# A helical minibinder against the tyrosine-rich sheet of a GIY-YIG domain

A tyrosine on a β-strand, touched by both helices of a 65-residue minibinder, marks the centre of this site on a GIY-YIG domain-containing protein from Ermolyevavirinae. All structures and binding effects described here are computed, and none has been measured.

Target sequence: MKLTHIIEQADKHGDFYLYYRKHTGKGTTYLVGTTDFDNKYIQAKHASGKAGVRANLSLESAQAEAASENGILVFSWTNDKFRLIHAQDVRRMSPLAAELRNGRNR

Starting binder sequence: MSPKEMSIAQLYNEWQRLDREVDRVAEIIDNEKSGIKKSELEEYQLSLVEQAIAHFREWMRKKNQ

Predicted structure:
């Protein structure tokens, strides 16, 4: 799938799922996530430094680094951390209802 | 039983069960050499993924009420 399409759909839907090929070659998997990092829970996870993006690297910069590798940085609700997903590995992307954003764990 | 009829605990447990099944099937797909069988397994896995997401969505929705 093309990166620009994935980014456009992510921005449009807010919360979404991805069905994607693992880069390790162990078949396919899924996540439920978002690219809208403007919420307290995601910001706290980033600040912890334990969620897959260094605390001293801004999320804007982390997204730019992901894009330079033909990838999208998502916060995975199902994995409770940031994930870098390469566009060529994405097989399906679908919207979810906005209630997941309102499901932010505090 | 539909996700909407399930308790928060039932939803979490069923989502986790389905999530483990998705991972188990991924290993089977990775080891499968037949293109036809691999495609059939991927269709099955996608159905599991959709079921897992349905339970996860409802779990999140109820947890946040």
């Amino acid at each position: 799938m093309k990166l620009t399409h994935i980014i456009e759909q992510a921005d449009k839907h807010g919360d979404f799922y991805l069905y994607y090929r693992k880069h390790t070659g162990k078949g396919t998997t899924y996540l439920v996530g978002t690219t809208d990092f403007d919420n307290k829970y995601i910001q706290a996870k980033h600040a912890s430094g334990k969620a897959g993006v260094r605390a001293n690297l801004s999320l804007e910069s982390a997204q730019a680094e992901a894009a330079s590798e033909n990838g999208i940085l998502v916060f995975s609700w199902t994995n409770d951390k940031f994930r870098l997903i390469h566009a060529q590995d994405v097989r399906r992307m679908s919207p979810l209802a906005a209630e997941l954003r309102n499901g932010r764990n505090r | 039983m539909s996700p909407k009829e399930m308790s928060i605990a039932q939803l979490y447990n069923e989502w986790q069960r389905l999530d483990r099944e998705v991972d188990r099937v991924a290993e089977i797909i990775d080891n499968e050499k037949s293109g036809i069988k691999k495609s059939e397994l991927e269709e099955y896995q996608l159905s599991l993924v959709e079921q897992a997401i349905a339970h996860f969505r409802e779990w999140m929705r109820k947890k946040n009420q």

That tyrosine is target Tyr30. Target residues are labelled as such throughout, and all others belong to the binder. Each design mutates the incumbent, the best binder so far, and replaces it only if predicted to bind better.

## The target's sheet and neighbouring loop

The predicted affinity conferred by Asp30→Tyr falls far below that of the starting binder. Asp30, in helix 1, rests against target Lys26 in a loop, whereas the variant cannot be placed reliably. A small acid probably suits this lysine's surroundings better than a bulky ring.

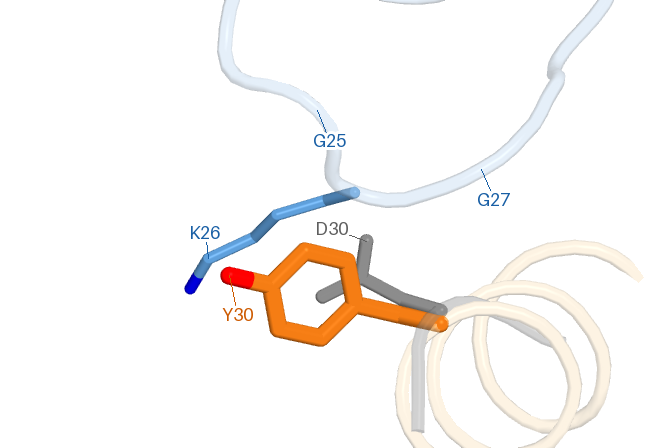
Asp30→Tyr, with the old side chain in gray, the new in orange, and target Gly25, Lys26 and Gly27 in blue. In every panel, a dashed line is a polar contact in that particular model; the description keeps to bonds found in a majority of the models.

The Leu46→Phe + Arg61→Tyr variant is predicted to be a stronger binder and becomes the incumbent. In helix 2, Phe46 keeps leucine's contacts with target Tyr19 and Arg92 and also reaches target Tyr17. Neither residue at position 61 steadily touches the target. Glu43 gains a salt bridge to target Arg92, while Arg57 loses one to target Glu99. This comparison alone cannot apportion the credit.

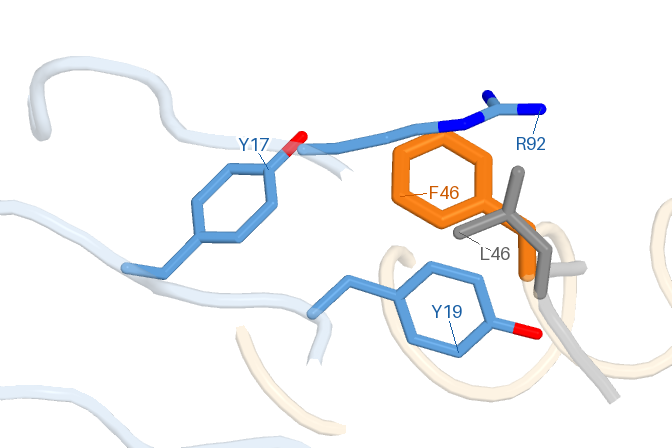
Leu46→Phe beside target Tyr17, Tyr19 and Arg92.

With Asp19→Val installed, the design is expected to prove a far inferior binder. Asp19, in helix 1, lies against target Tyr30 and hydrogen-bonds to it. Valine's side chain cannot make that bond, which may explain why no dependable complex emerges.

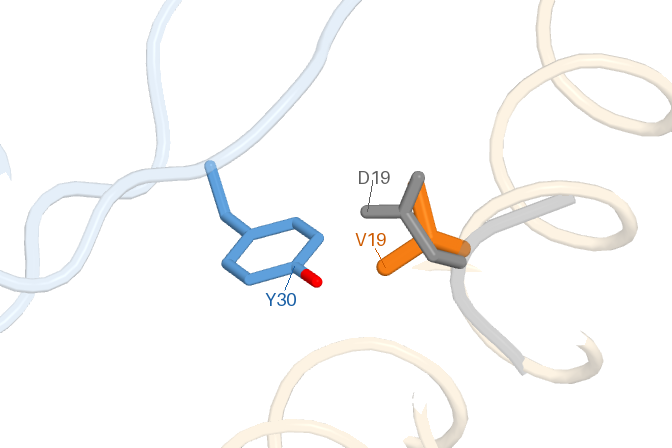
Asp19→Val beside target Tyr30.

## Along the second helix

The computed affinity with Glu43→His roughly equals the incumbent's. The salt bridge to target Arg92 gives way to a glancing contact, suggesting that this ion pair contributes little. Glu43 stays.

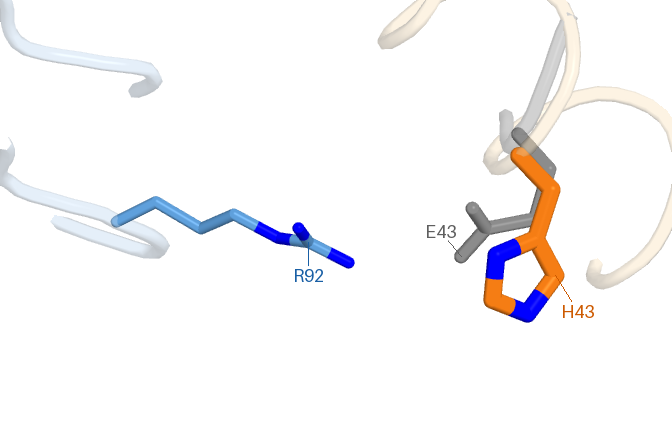
Glu43→His beside target Arg92.

The Glu42→Lys + Ala52→Gly variant is modelled as a much weaker binder, with no trustworthy placement. Glu42 normally forms a salt bridge with target Arg91 and a backbone hydrogen bond to target Tyr19, while Ala52 grazes target Tyr30. Either charge reversal or glycine's tendency to loosen helices could be responsible.

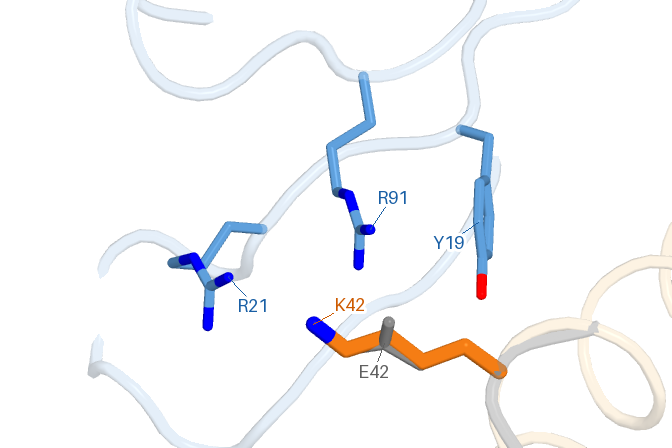
Glu42→Lys, from the double mutant, with target Tyr19, Arg21 and Arg91.

With Glu42→Lys alone, predicted binding is again far inferior and the docking uncertain. Lysine therefore suffices for the loss, plausibly because attraction to target Arg91 becomes repulsion. The effect of Gly52 remains unknown.

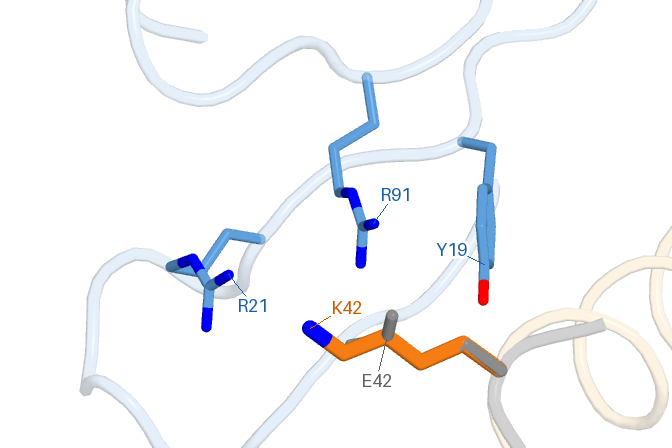
Glu42→Lys beside target Tyr19, Arg21 and Arg91.

The affinity predicted for the reversion Phe46→Leu approximately matches the incumbent's. Leucine keeps target Tyr19 and Arg92 but relinquishes target Tyr17, and the Glu43 salt bridge disappears. Meanwhile, Ile53 reaches target Leu96 and Lys63 approaches the like-charged target Arg104. Because this design is the starting binder plus Tyr61, it hints that Tyr61 contributes to the earlier gain, although the contacts do not explain how. Phe46 and Tyr61 both carry forward.

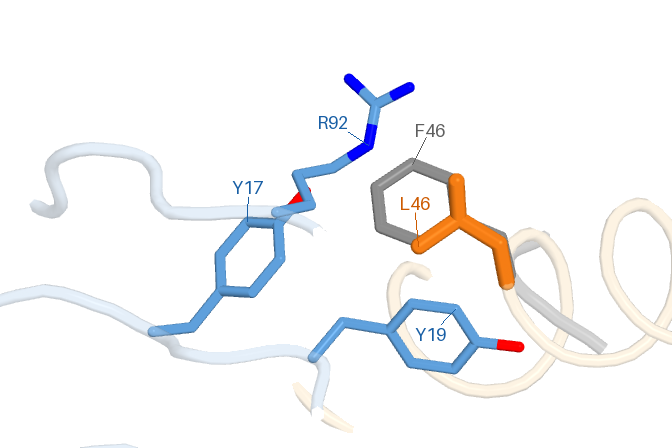
Phe46→Leu beside target Tyr17, Tyr19 and Arg92.

The Ser39→Ala variant is essentially no different from the incumbent in modelled binding. Neither side chain makes lasting contact with the target, so removing the hydroxyl presumably costs the interface nothing.

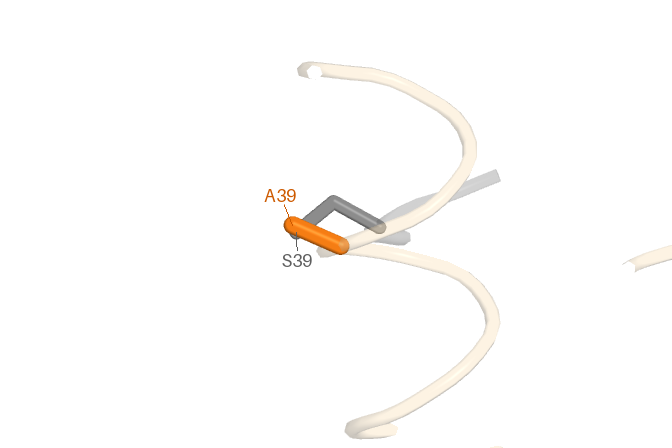
Ser39→Ala, with no target residue near enough to draw.

With Asn64→Tyr installed, the design is expected to be a roughly equivalent binder. Near the end of helix 2, asparagine only brushes target Gly103, whereas tyrosine lies against Gly103 and Arg104 of a target helix. This added peripheral contact brings no evident benefit, and Asn64 stays.

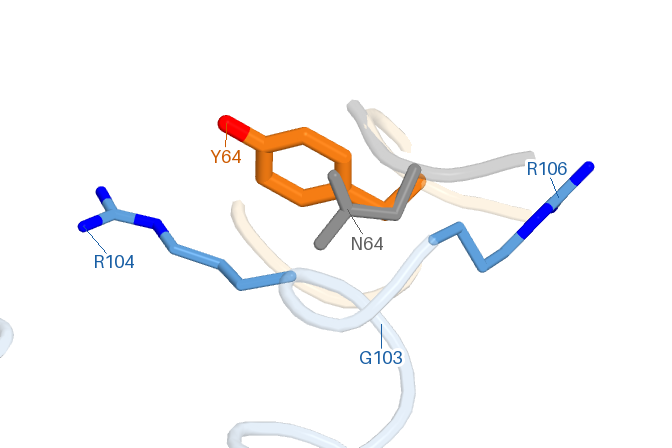
Asn64→Tyr beside target Gly103, Arg104 and Arg106.

## Where both helices meet the sheet

The computed affinity with Val49→Met + Glu50→Tyr trails the incumbent's by a wide margin. Val49 sits against target Tyr19 and Tyr30, and Glu50 skims target Tyr17, but the variant has no well-defined bound arrangement. Larger side chains may crowd these rings, though neither mutation can be blamed individually.

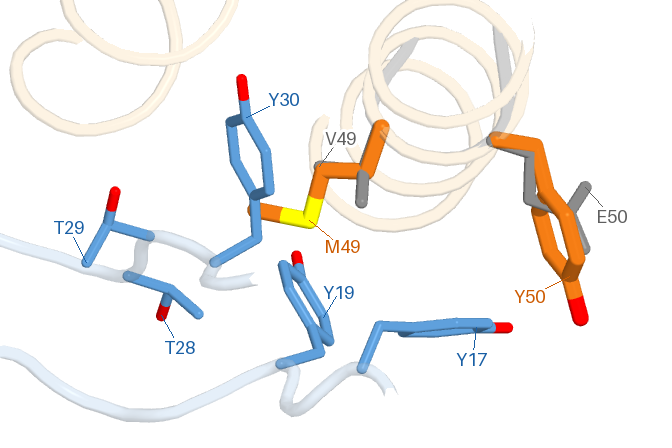
Val49→Met + Glu50→Tyr near target Tyr17, Tyr19, Thr28 and Tyr30.

The Ala26→Leu variant is predicted to be a far weaker binder. From helix 1, alanine lightly touches target Lys26, Gly27 and Thr28, where the loop joins a strand. With leucine the complex becomes uncertain, suggesting that there is little room to fill here.

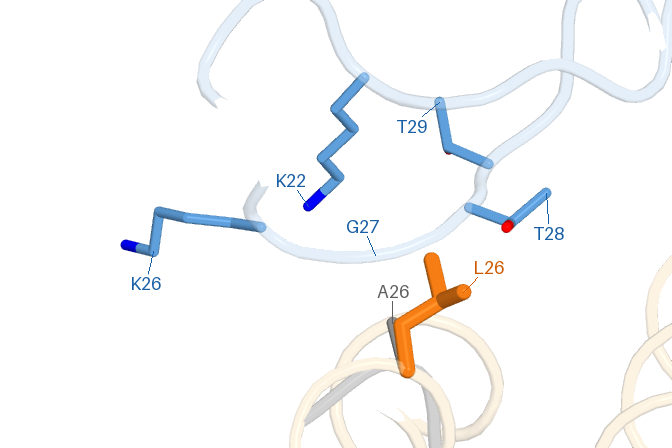
Ala26→Leu near target Lys26, Gly27 and Thr28.

With Glu50→Pro installed, the design is expected to bind far less well, and its placement is unreliable. Losing a marginal contact with target Tyr17 seems an insufficient cause. More probably proline, which lacks a backbone amide hydrogen, distorts helix 2 amid its binding residues.

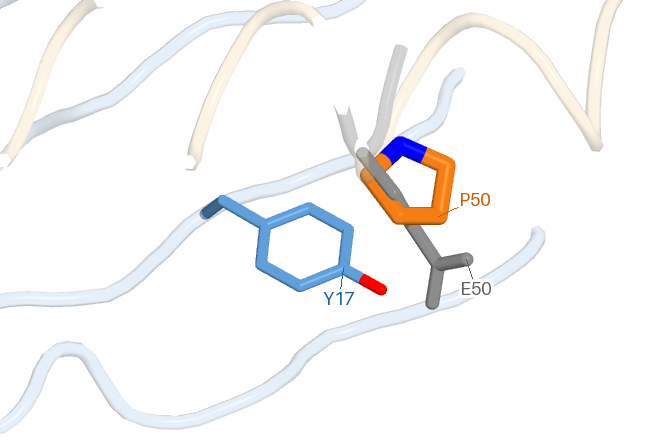
Glu50→Pro beside target Tyr17.

The predicted affinity conferred by Val22→Leu + Asn64→Lys lies far below the incumbent's. Val22 contacts target Tyr30 and Asn64 just reaches target Gly103, whereas the variant yields no convincing complex. Leucine might crowd the central tyrosine, or lysine might repel target Arg104. The tolerance of Tyr64 points toward the first explanation without excluding the second.

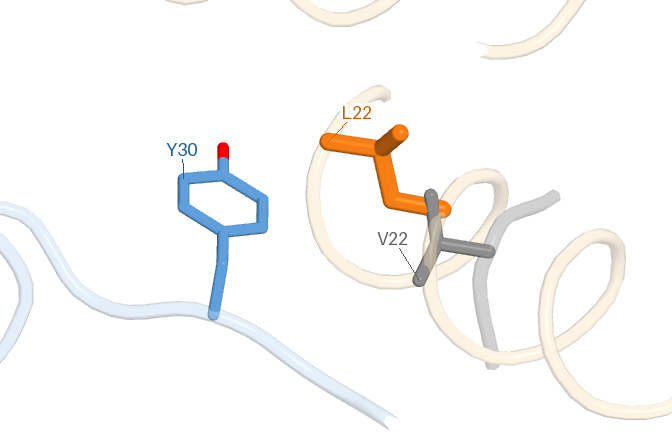
Val22→Leu beside target Tyr30.

## The target's leucines and the adjoining strands

The Arg57→Val variant is computed to be a stronger binder and becomes the incumbent. Arginine, already without its initial salt bridge, leans on target Leu100, while valine makes only faint contacts with target Leu96, Ala98 and Leu100. A compact, uncharged side chain may suit this nonpolar patch better, although such light contacts do not establish the cause.

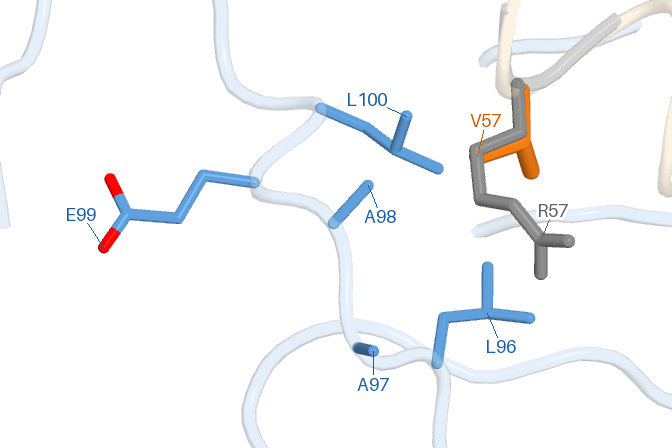
Arg57→Val beside target residues Leu96 through Leu100.

With Ile53→Val installed, modelled binding is about equivalent to the new incumbent's. Both branched side chains contact target Tyr17, Tyr30 and Val32. Elsewhere, Glu50 gains a hydrogen bond to target Tyr17, Ala52 settles against target Tyr30, and Met60 meets target Trp77. These adjustments may offset the lost methyl group, and Ile53 stays.

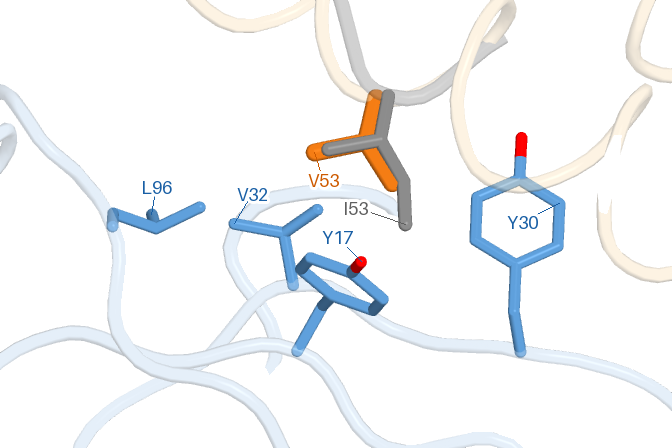
Ile53→Val among target Tyr17, Tyr30, Val32 and Leu96.

The affinity predicted for Phe46→Leu, now alongside Val57, again roughly equals the incumbent's. The ring's contact with target Tyr17 and the Glu43 salt bridge are lost, while Glu50 hydrogen-bonds to target Tyr17 and Met60 reaches target Trp77. Either hydrophobic residue appears adequate, and Phe46 is retained.

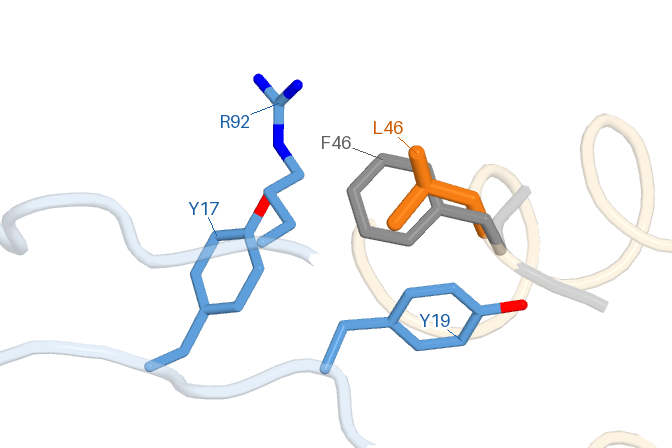
Phe46→Leu with target Tyr17, Tyr19 and Arg92.

## Polar positions in and outside the interface

The Glu42→Met variant is much like the incumbent in predicted binding. Methionine preserves the backbone hydrogen bond to target Tyr19 and lies along target Arg91 in place of the salt bridge. The negative charge thus seems dispensable, implying that lysine's penalty comes from introducing a positive one.

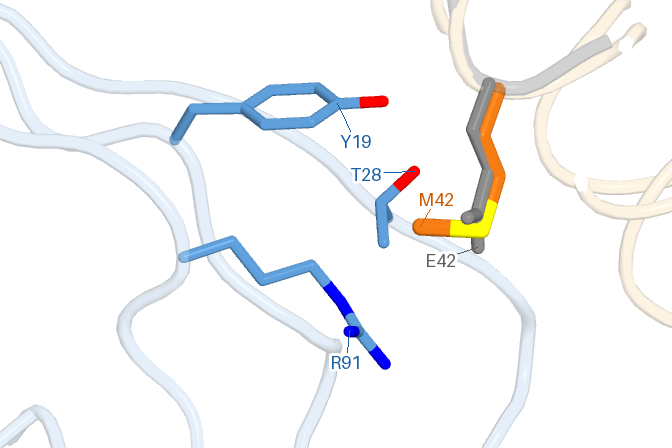
Glu42→Met beside target Tyr19, Thr28 and Arg91.

With Gln10→Glu installed, the design is expected to prove a comparable binder. This helix 1 position has no persistent target contact before or after. Met60 shifts from target Leu100 to target Trp77 without apparent consequence, and the incumbent stands.

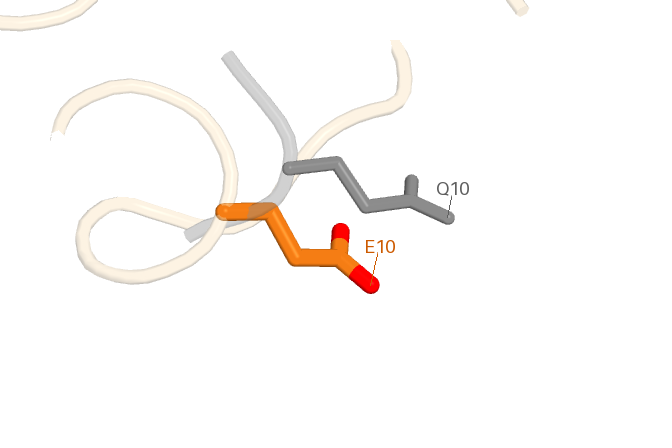
Gln10→Glu, with no target residue close enough to show.

The predicted affinity conferred by Gln45→His exceeds the incumbent's, and the mutation is kept. In helix 2, glutamine hydrogen-bonds to target Tyr19 and to both the side chain and backbone of target Thr28. Histidine retains only the tyrosine bond but rests against both residues, so ring packing may outweigh the lost bonds. Elsewhere, Ala52 closes on target Tyr30, Lys63 nears target Arg104, and Glu43 loses its salt bridge.

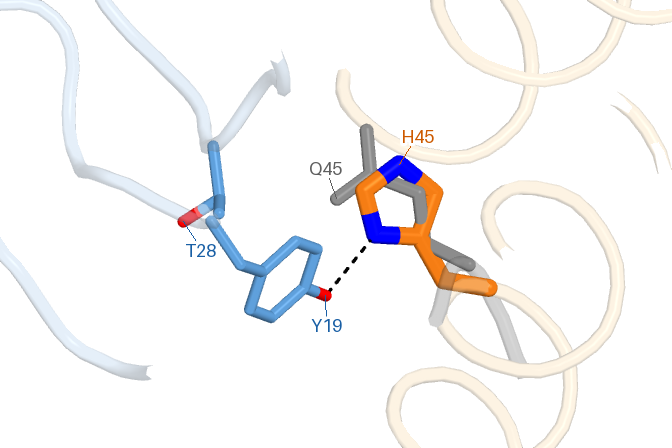
Gln45→His beside target Tyr19 and Thr28.

## The interface as a whole

The best design carries Gln45→His + Leu46→Phe + Arg57→Val + Arg61→Tyr. Its interface is confidently modelled, and it is predicted to bind far better than the starting binder.

Its sequence is: MSPKEMSIAQLYNEWQRLDREVDRVAEIIDNEKSGIKKSELEEYHFSLVEQAIAHFVEWMYKKNQ

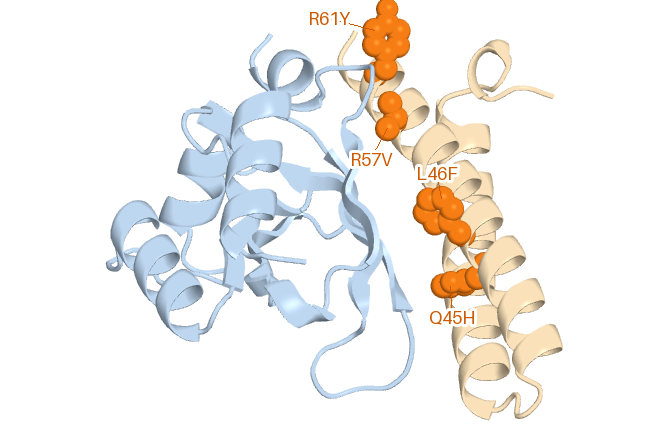
The final complex, with the target in pale blue, the binder in pale orange, and side chains differing from the start as orange spheres.

The predictions favor a binder that surrounds target Tyr30, with hydrogen bonds from Trp15 and Asp19 and compact nonpolar side chains at positions 22, 49, 52 and 53. Phe56 extends this surface over target Val32, Trp77 and Thr78, although neither it nor Trp15 is tested by mutation. Around target Tyr19, they favor histidine at position 45 and accept phenylalanine or leucine at 46. Valine is preferred to arginine at 57, facing the target's leucines, and Tyr61 may help without steady contact.

The same predictions argue for keeping Ala26 small, retaining aspartate at 19 and 30, and using glutamate or methionine rather than lysine at 42, opposite target Arg91. They disfavor proline in the middle of helix 2 and, less certainly because the evidence comes from paired mutations, larger replacements for Val22 and Val49.